# Mutating a minibinder against UDP-glucose 4-epimerase

The target was UDP-glucose 4-epimerase: MESLVSVKKVLITGGTGFIGAPVTDELLKRGYEVHSIIFNTRAPEQPHLIQHQMSLMDADAVTRLLSEYHFEHLIHLAWYVGAKCQMNNANLSWTRTTLDLLQGFHQYGGKKFLGAGTVSEYNYSYGYLQEDQTPITATTLYGQTKASIYNMAKIFCAQNDIAFKWPRVFNLYGPNEKPSRLMPSVAQSMLRGEDVKVSDCLKYQDYLHVFDAARGIVDLFDSEISGAVNISSGIPVQLRTIVNKIATLTDFKGKILWGAIPTSFDDPLVVGCNNRLVKEVGWRQQINLDDGLKDIVEFWRKHNV

The starting design was a minibinder of 67 residues: MKIEDINLDELTEEQIKKLEELALDYIPEDYVENLLFGVSSLKKFVKFFRDEGATELIDFLEEIADN

A model of the two together, with the target as the first chain:
Amino acid sequence: MESLVSVKKVLITGGTGFIGAPVTDELLKRGYEVHSIIFNTRAPEQPHLIQHQMSLMDADAVTRLLSEYHFEHLIHLAWYVGAKCQMNNANLSWTRTTLDLLQGFHQYGGKKFLGAGTVSEYNYSYGYLQEDQTPITATTLYGQTKASIYNMAKIFCAQNDIAFKWPRVFNLYGPNEKPSRLMPSVAQSMLRGEDVKVSDCLKYQDYLHVFDAARGIVDLFDSEISGAVNISSGIPVQLRTIVNKIATLTDFKGKILWGAIPTSFDDPLVVGCNNRLVKEVGWRQQINLDDGLKDIVEFWRKHNV
Amino acid sequence: MKIEDINLDELTEEQIKKLEELALDYIPEDYVENLLFGVSSLKKFVKFFRDEGATELIDFLEEIADN
């Protein structure tokens, strides 16, 4: 009987990445049949996950997929992540790809579209970033292309009766973050007992555990809320606090060499107002910073390299 | 020209990729991004890489500067 029930189908792009894997897991937990477009990375086989290997830039392959399945739900997380990603001209190619995907999705019966926005859309100088009040004056090609897609997709979806969701993702951390990123790098060095070279770490940032972010994205997708919603903790944390907490969790006995890596940054604070996520979407954070940092230390302890 | 005077905006995508790969042996990716985004001075980073003994990275930058 349950095997014959019409299941909720969703097409996801980028579903094997750092954000996308936990989003995929959350969708599966909620009873979705998840169709994932993959390119180089395949997730482990599991019930209700269907993986379609193709390039999103292969318009014929994408059209064939859409015409076969008539997906009513699309979560588009895939984007360029290569060299100089904030400024790379590939942002223009991915803008075209995203718009083509949205048009094809509509052509074959699409009804709900979520596209991933970014903190990089905002004017950072405002410090406390609010969806409707903070100017969208991106200074990178990445931020500007995302903001432009938002504006076009908002109108396109409204005209075609497509529910439109635009999570603006802030800084995330958690298991499976690239080992070369700051928190993984610090955790790994401290677990090896090596002296740690970092900047002054005086900057305040908004960090959210990737599992909480994934729930927030899917909560938004399942909600009646339209448009831009910050995916953020709403809590500013100094980077020194994070590094010191990792040192405590690893029982680190070496030296933290503050300021050893030269950097200058005049913008001391970037935090996302999460009132819309909490009060309108109904999401709540479940993993505080202490528990989240414990998770990443335990992850790297098991993968000790 | 001196390697400290290299204009990172004029590098090819393959040169940027190689620079990133070589720099990641010495600094976390977040700081590589600060360098490439123009937030941090190449001159200060060249000094840092020399002090760290990053010979292959310095040789690569010298090759670029000699062209």
């Amino acid at each position: 009987m349950e095997s014959l029930v019409s299941v909720k189908k969703v097409l996801i792009t980028g579903g094997t990445g750092f954000i996308g894997a936990p989003v995929t897991d959350e969708l599966l937990k909620r009873g979705y049949e998840v169709h994932s477009i993959i390119f180089n990375t395949r997730a482990p086989e599991q019930p209700h996950l269907i993986q379609h290997q193709m390039s999103l830039m292969d318009a014929d392959a994408v059209t064939r997929l859409l015409s076969e399945y008539h997906f009513e739900h699309l979560i588009h997380l895939a984007w360029y992540v290569g060299a100089k990603c904030q400024m790379n001209n590939a942002n223009l190619s991915w803008t075209r790809t995203t718009l083509d995907l949205l048009q094809g999705f509509h052509q074959y019966g699409g009804k709900k579209f979520l596209g991933a926005g970014t903190v990089s859309e905002y004017n950072y100088s405002y410090g406390y970033l609010q969806e409707d009040q903070t100017p969208i004056t991106a200074t990178t090609l990445y931020g500007q292309t995302k903001a432009s897609i938002y504006n076009m997709a908002k109108i396109f979806c409204a005209q075609n009766d497509i529910a439109f969701k635009w999570p603006r993702v802030f800084n995330l951390y958690g298991p499976n973050e690239k080992p070369s990123r700051l928190m993984p790098s610090v955790a790994q060095s401290m677990l090896r007992g090596e002296d740690v070279k970092v900047s002054d770490c005086l900057k305040y940032q908004d960090y959210l555990h990737v599992f909480d972010a994934a729930r927030g994205i899917v909560d938004l997708f399942d909600s009646e809320i339209s448009g831009a919603v910050n995916i953020s903790s709403g809590i500013p944390v100094q980077l020194r606090t994070i590094v010191n907490k990792i040192a405590t969790l690893t029982d680190f006995k070496g030296k933290i060499l503050w300021g050893a890596i030269p950097t200058s940054f005049d913008d001391p604070l970037v935090v996302g107002c999460n009132n819309r996520l909490v009060k309108e979407v109904g999401w709540r954070q479940q993993i505080n910073l202490d528990d989240g940092l414990k998770d990443i230390v335990e992850f790297w302890r098991k993968h000790n390299v | 020209m001196k390697i400290e005077d290299i204009n990172l905006d004029e590098l090819t995508e393959e040169q940027i990729k190689k620079l990133e790969e070589l720099a990641l042996d010495y600094i976390p990716e977040d700081y590589v991004e600060n360098l490439l985004f123009g937030v941090s001075s190449l001159k200060k980073f060249v000094k840092f890489f020399r002090d760290e003994g990053a010979t292959e990275l310095i040789d690569f930058l010298e090759e670029i500067a000699d062209n």

Nothing here was measured: the structures were predicted, and each outcome came from comparing how the model scored their interfaces.

1. L24Y, in the binder's first helix, was predicted to destabilize the complex. The leucine had only grazed the target's S180, and the larger tyrosine found no lasting partner. Elsewhere, binder E13 gained a hydrogen bond to target N88, so the contacts gave no clear reason for the decline. The starting design remained the parent.

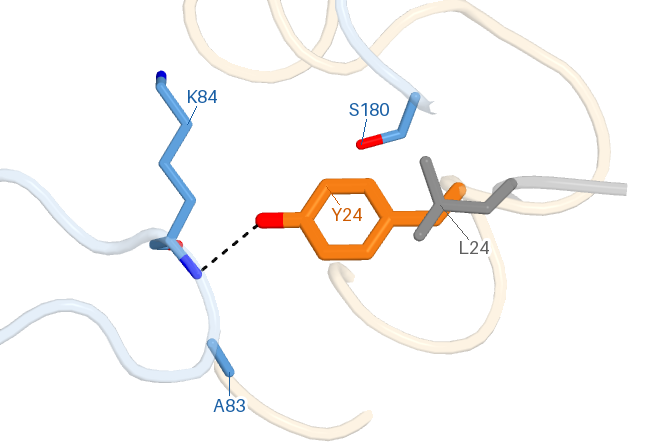
L24Y near target A83, K84 and S180, with the old side chain in gray, the new one in orange and the target's residues in blue. Throughout, dashed lines are the polar contacts of just the one model drawn; the text follows the consensus of the predictions, so the two can differ.

2. With Y31E, in the second helix, predicted affinity fell sharply. The tyrosine had rested against target L182, V198, S199 and I261 while hydrogen bonding to both the backbone and the side chain of S199. With glutamate there, the model could no longer place the binder with confidence. This largely nonpolar patch probably suited an aromatic ring with a polar tip far better than a charged group, which is costly to take out of water. Y31 stayed.

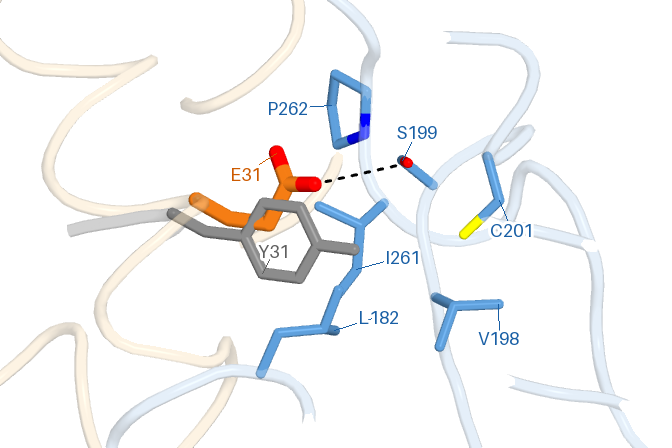
Y31E among target L182, V198, S199, C201, I261 and P262.

3. S40K, in the loop between the second and third helices, scored below the parent. The serine had brushed target P262, T263 and S264, whereas the lysine made no consistent contact, although binder N34 picked up a hydrogen bond to target T263. A small, neutral residue may have fitted this loop better, but such faint contacts left the cause uncertain. The mutation was dropped.

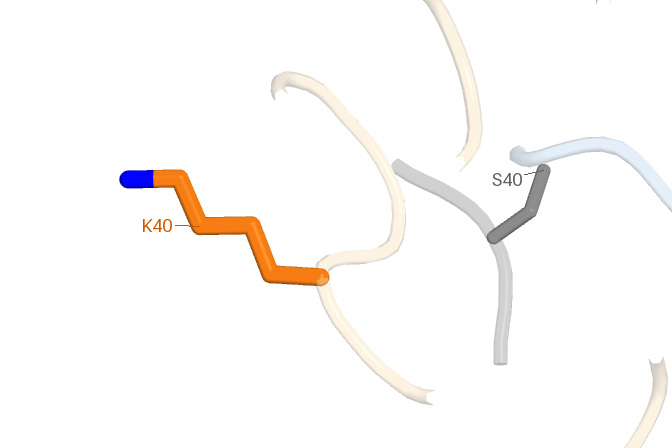
S40K with the old binder laid onto the new pose, where no target residue is close enough to be drawn.

4. The modelled interaction got weaker with D30M, in the second helix. The aspartate had formed a salt bridge with target R181 and a hydrogen bond to the backbone of target L182, a residue it also leaned on. Methionine still touched L182 and reached target F265, but the polar bonds were gone. The added nonpolar contact apparently could not replace a carboxylate that served both a positive charge and a backbone group, and the parent kept D30.

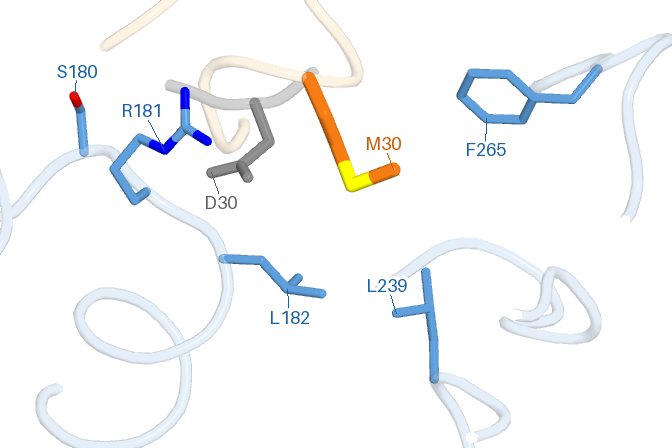
D30M with target S180, R181, L182, L239 and F265.

5. E52Y, in the third helix, made the design less likely to bind, by the model. The glutamate had lain against target K197 and paired with its charge. Tyrosine touched K197 and target A260, and binder F48 now reached K197 too, but the salt bridge disappeared, as did a hydrogen bond from binder E20 to the backbone of target K84. Those polar losses probably outweighed the extra packing, and the variant was set aside.

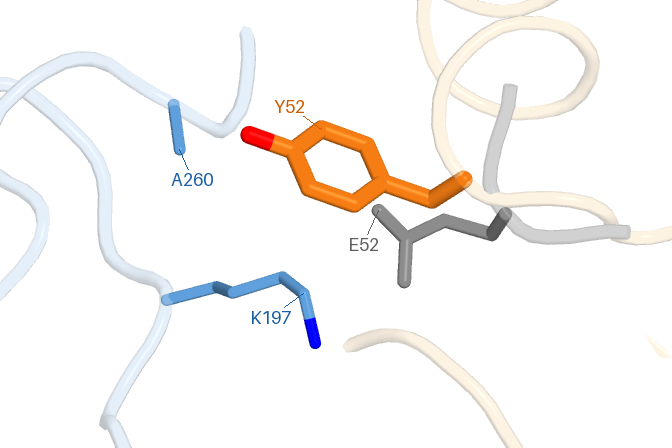
E52Y beside target K197 and A260.

6. V39H, in the loop after the second helix, left predicted affinity about where it was. The valine had made a backbone hydrogen bond to target S264 and sat against target F265, while the histidine held no stable contact. Losing these interactions at little cost suggested that they contributed little to the interface. The parent was unchanged.

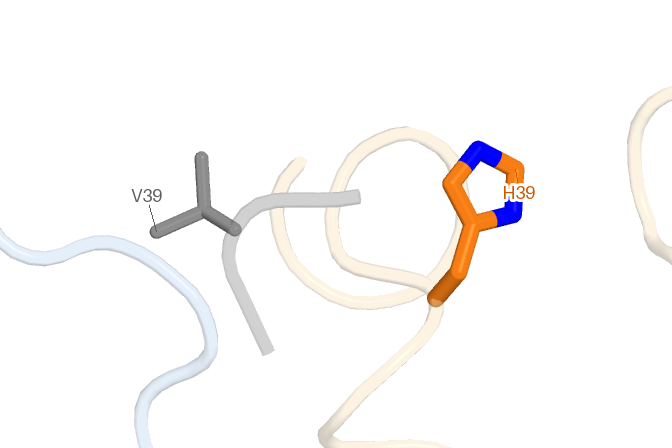
V39H with the old binder superimposed on the new pose and no target residue near enough to show.

7. V39K, at the same position, scored about level with the parent. In place of valine's contacts with target S264 and F265, the lysine lay along target D266 and formed salt bridges with it and with neighboring D267. The charges matched, but ion pairs between loops often yield little once lost hydration and flexibility are paid for. Together with the histidine variant, this pointed to a tolerant position, and valine was retained.

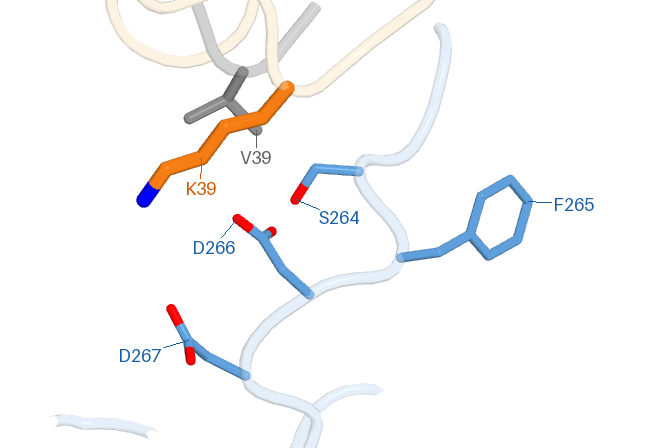
V39K alongside target S264, F265, D266 and D267.

8. D30T was predicted to destabilize the complex severely. The threonine only skimmed target R181 and L182, without aspartate's salt bridge to the former or its hydrogen bond to the backbone of the latter. A small polar side chain was evidently not enough. Threonine may have fared worse than methionine because it offered almost no packing in return, and because branching close to the backbone tends to suit helices poorly. D30 stayed in place.

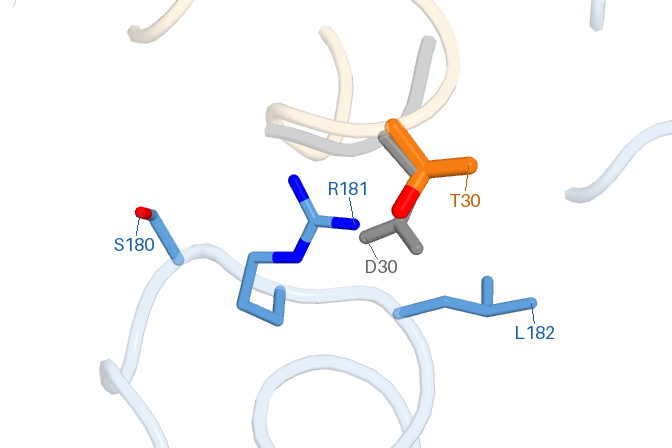
D30T next to target S180, R181 and L182.

9. N34S, in the second helix, made no appreciable difference to the modelled interaction. The asparagine had been just within reach of target T263, while the serine hydrogen bonded to it and touched target F265. Binder Y31 also gained contact with T263, and binder E13 a hydrogen bond to target N88. The contacts did not explain why these additions brought no benefit, and the mutation was not carried forward.

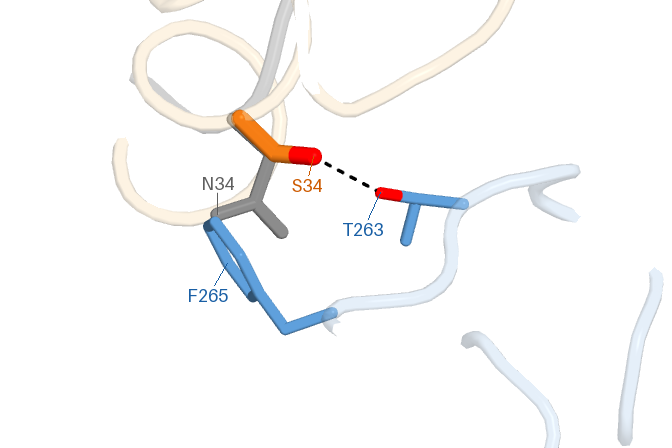
N34S with target T263 and F265.

10. With E20D, in the first helix, the design was about as likely to bind as the parent, by the model. The shorter acid stayed against target A83 but lost glutamate's hydrogen bond to the backbone of target K84. Meanwhile, binder L36 met K84 and binder N34 hydrogen bonded to target T263. Either the lost bond mattered little or the new contacts offset it. The parent kept E20.

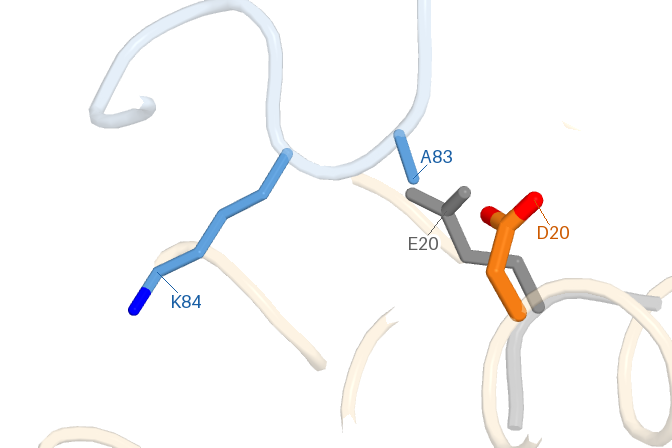
E20D near target A83 and K84.

11. With F37L, in the second helix, predicted affinity rose. The leucine nestled against target Q86 and M87, just as the phenylalanine had, and binder E13 gained a hydrogen bond to target N88. That bond had also appeared with L24Y and N34S, neither of which helped, so it was unlikely to be the whole explanation. The smaller, nonaromatic side chain may have fitted this target loop more comfortably, though the contacts alone could not show it. This variant became the parent.

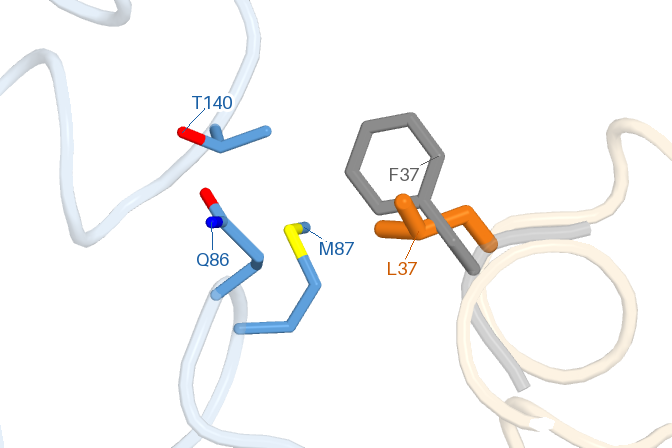
F37L with target Q86, M87 and T140.

12. F48Y, in the third helix of the new parent, was predicted to stabilize the complex. The phenylalanine had covered target A260, I261 and P262, a nonpolar stretch well suited to a flat ring. Tyrosine preserved all of that and extended to target K197. Its hydroxyl plausibly gave the ring a longer reach and a polar edge next to the lysine, and here, unlike in E52Y, the binder's salt bridge to K197 survived. The parent now carried F37L+F48Y.

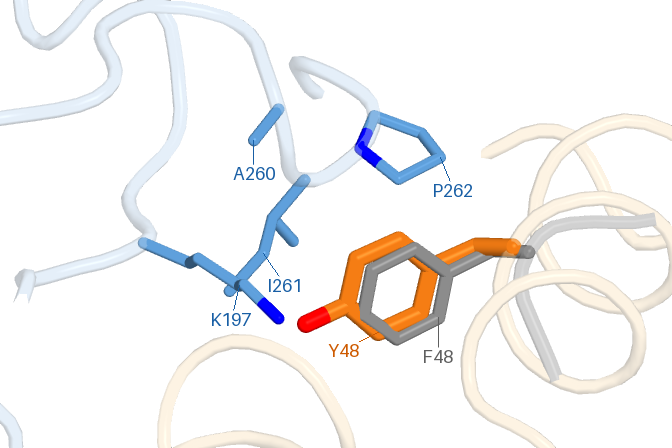
F48Y beside target K197, A260, I261 and P262.

13. K17Y, in the first helix, scored roughly the same as the parent. Lysine and tyrosine both touched target A83, so the ring found no additional partner, perhaps because an alanine offers so little surface. Farther away, binder N34 traded its packing against target S264 for a hydrogen bond, and binder V39 lost touch with target D266. The mutation was not adopted.

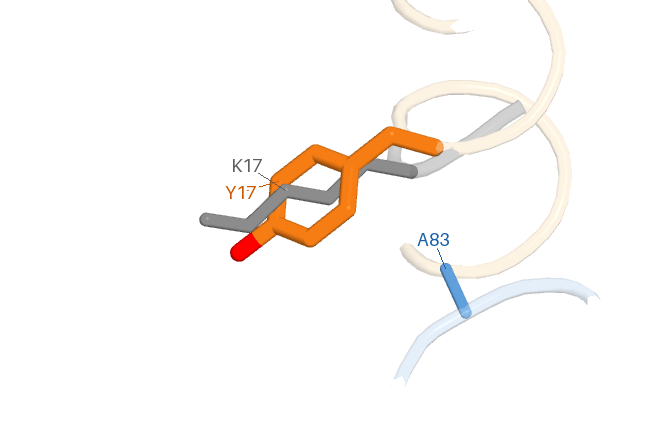
K17Y next to target A83.

14. Y31D made the design far less likely to bind, by the model. It removed the ring that had fitted against target L182, V198, S199 and I261, along with the hydrogen bonds to S199, and no reliable arrangement of the complex emerged. Aspartate thus repeated the result of glutamate, supporting the idea that this site needed tyrosine's bulk, disfavored a negative charge, or both. Y31 was kept.

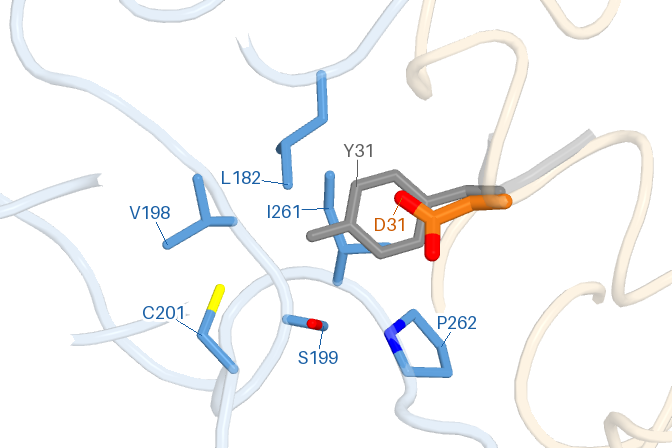
Y31D among target L182, V198, S199, C201, I261 and P262.

15. Predicted affinity fell with S40D. Where the serine had only lightly met target T263, S264 and F265, the aspartate pressed against T263 and hydrogen bonded to the backbone and side chain of S264. Nearby contacts shifted as well. Binder V39 gained a backbone hydrogen bond to target S264 but lost its main-chain pairing with F265 and its contact with target D266, and binder N34 no longer rested on S264. The new bonds may have come at the price of a better loop arrangement. Either charge had now done worse here, and the serine stayed.

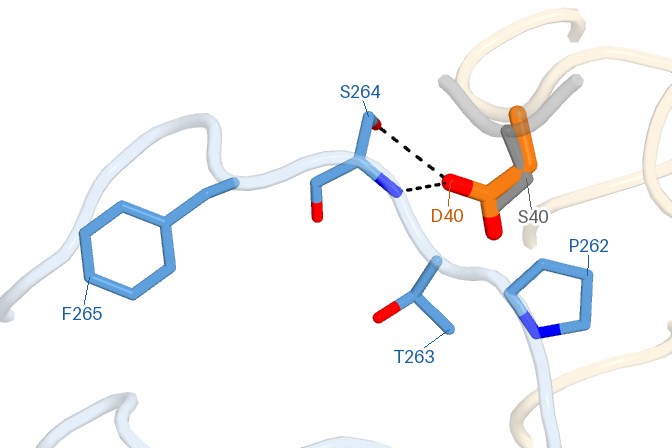
S40D alongside target P262, T263, S264 and F265.

16. The modelled interaction became much weaker with D30I. Without the aspartate's salt bridge to target R181 and its hydrogen bond to the backbone of target L182, the model found no convincing placement for the binder. Isoleucine's side chain can form neither bond, and like threonine it branches close to the backbone, which might explain why both cost more than the flexible methionine. The variant was discarded.

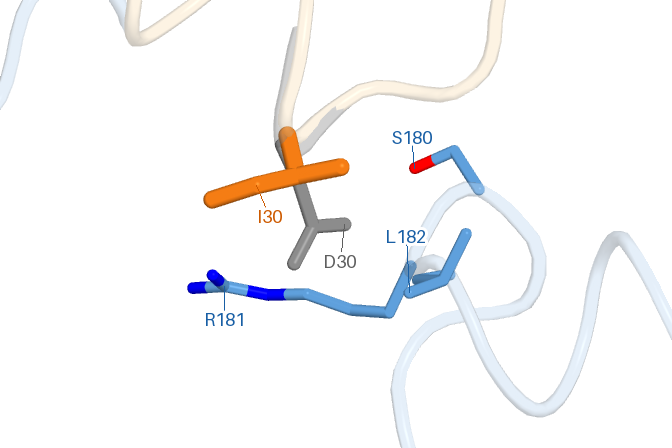
D30I near target S180, R181 and L182.

The best design overall carried F37L+F48Y, scored far above the starting design and had a confidently predicted interface: MKIEDINLDELTEEQIKKLEELALDYIPEDYVENLLLGVSSLKKFVKYFRDEGATELIDFLEEIADN

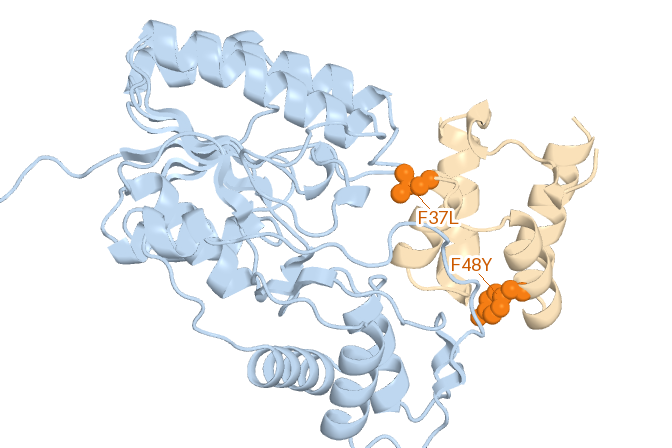
The whole final complex, with the target in pale blue, the binder in pale orange and the side chains changed by F37L+F48Y as orange spheres.

Of the positions tested, the predictions depended most on two neighbors in the binder's second helix. They favored aspartate at position 30, to pair with target R181 and bond to the backbone of target L182, and tyrosine at position 31, to cover target L182, V198 and I261 while hydrogen bonding to target S199. Binder E29 and E33 added salt bridges to target K178 and R181, respectively, and binder I27, P28, K44 and F45 added packing around target L182, I261 and P262, although none of these was tested by mutation.

Around that core, the predictions preferred leucine over phenylalanine at binder position 37, against target Q86 and M87. In the third helix they favored tyrosine at position 48, spanning target K197 and A260 to P262, with glutamate at position 52 to match the charge of K197. The substitutions tried at binder positions 17, 20, 34 and 39 changed little, even when they added hydrogen bonds or salt bridges. The changes to avoid in the binder, by the model, were an acid at position 31, an uncharged replacement at position 30 (especially a branched one), a charged residue in place of the small serine at position 40, and tyrosine at position 24 or 52.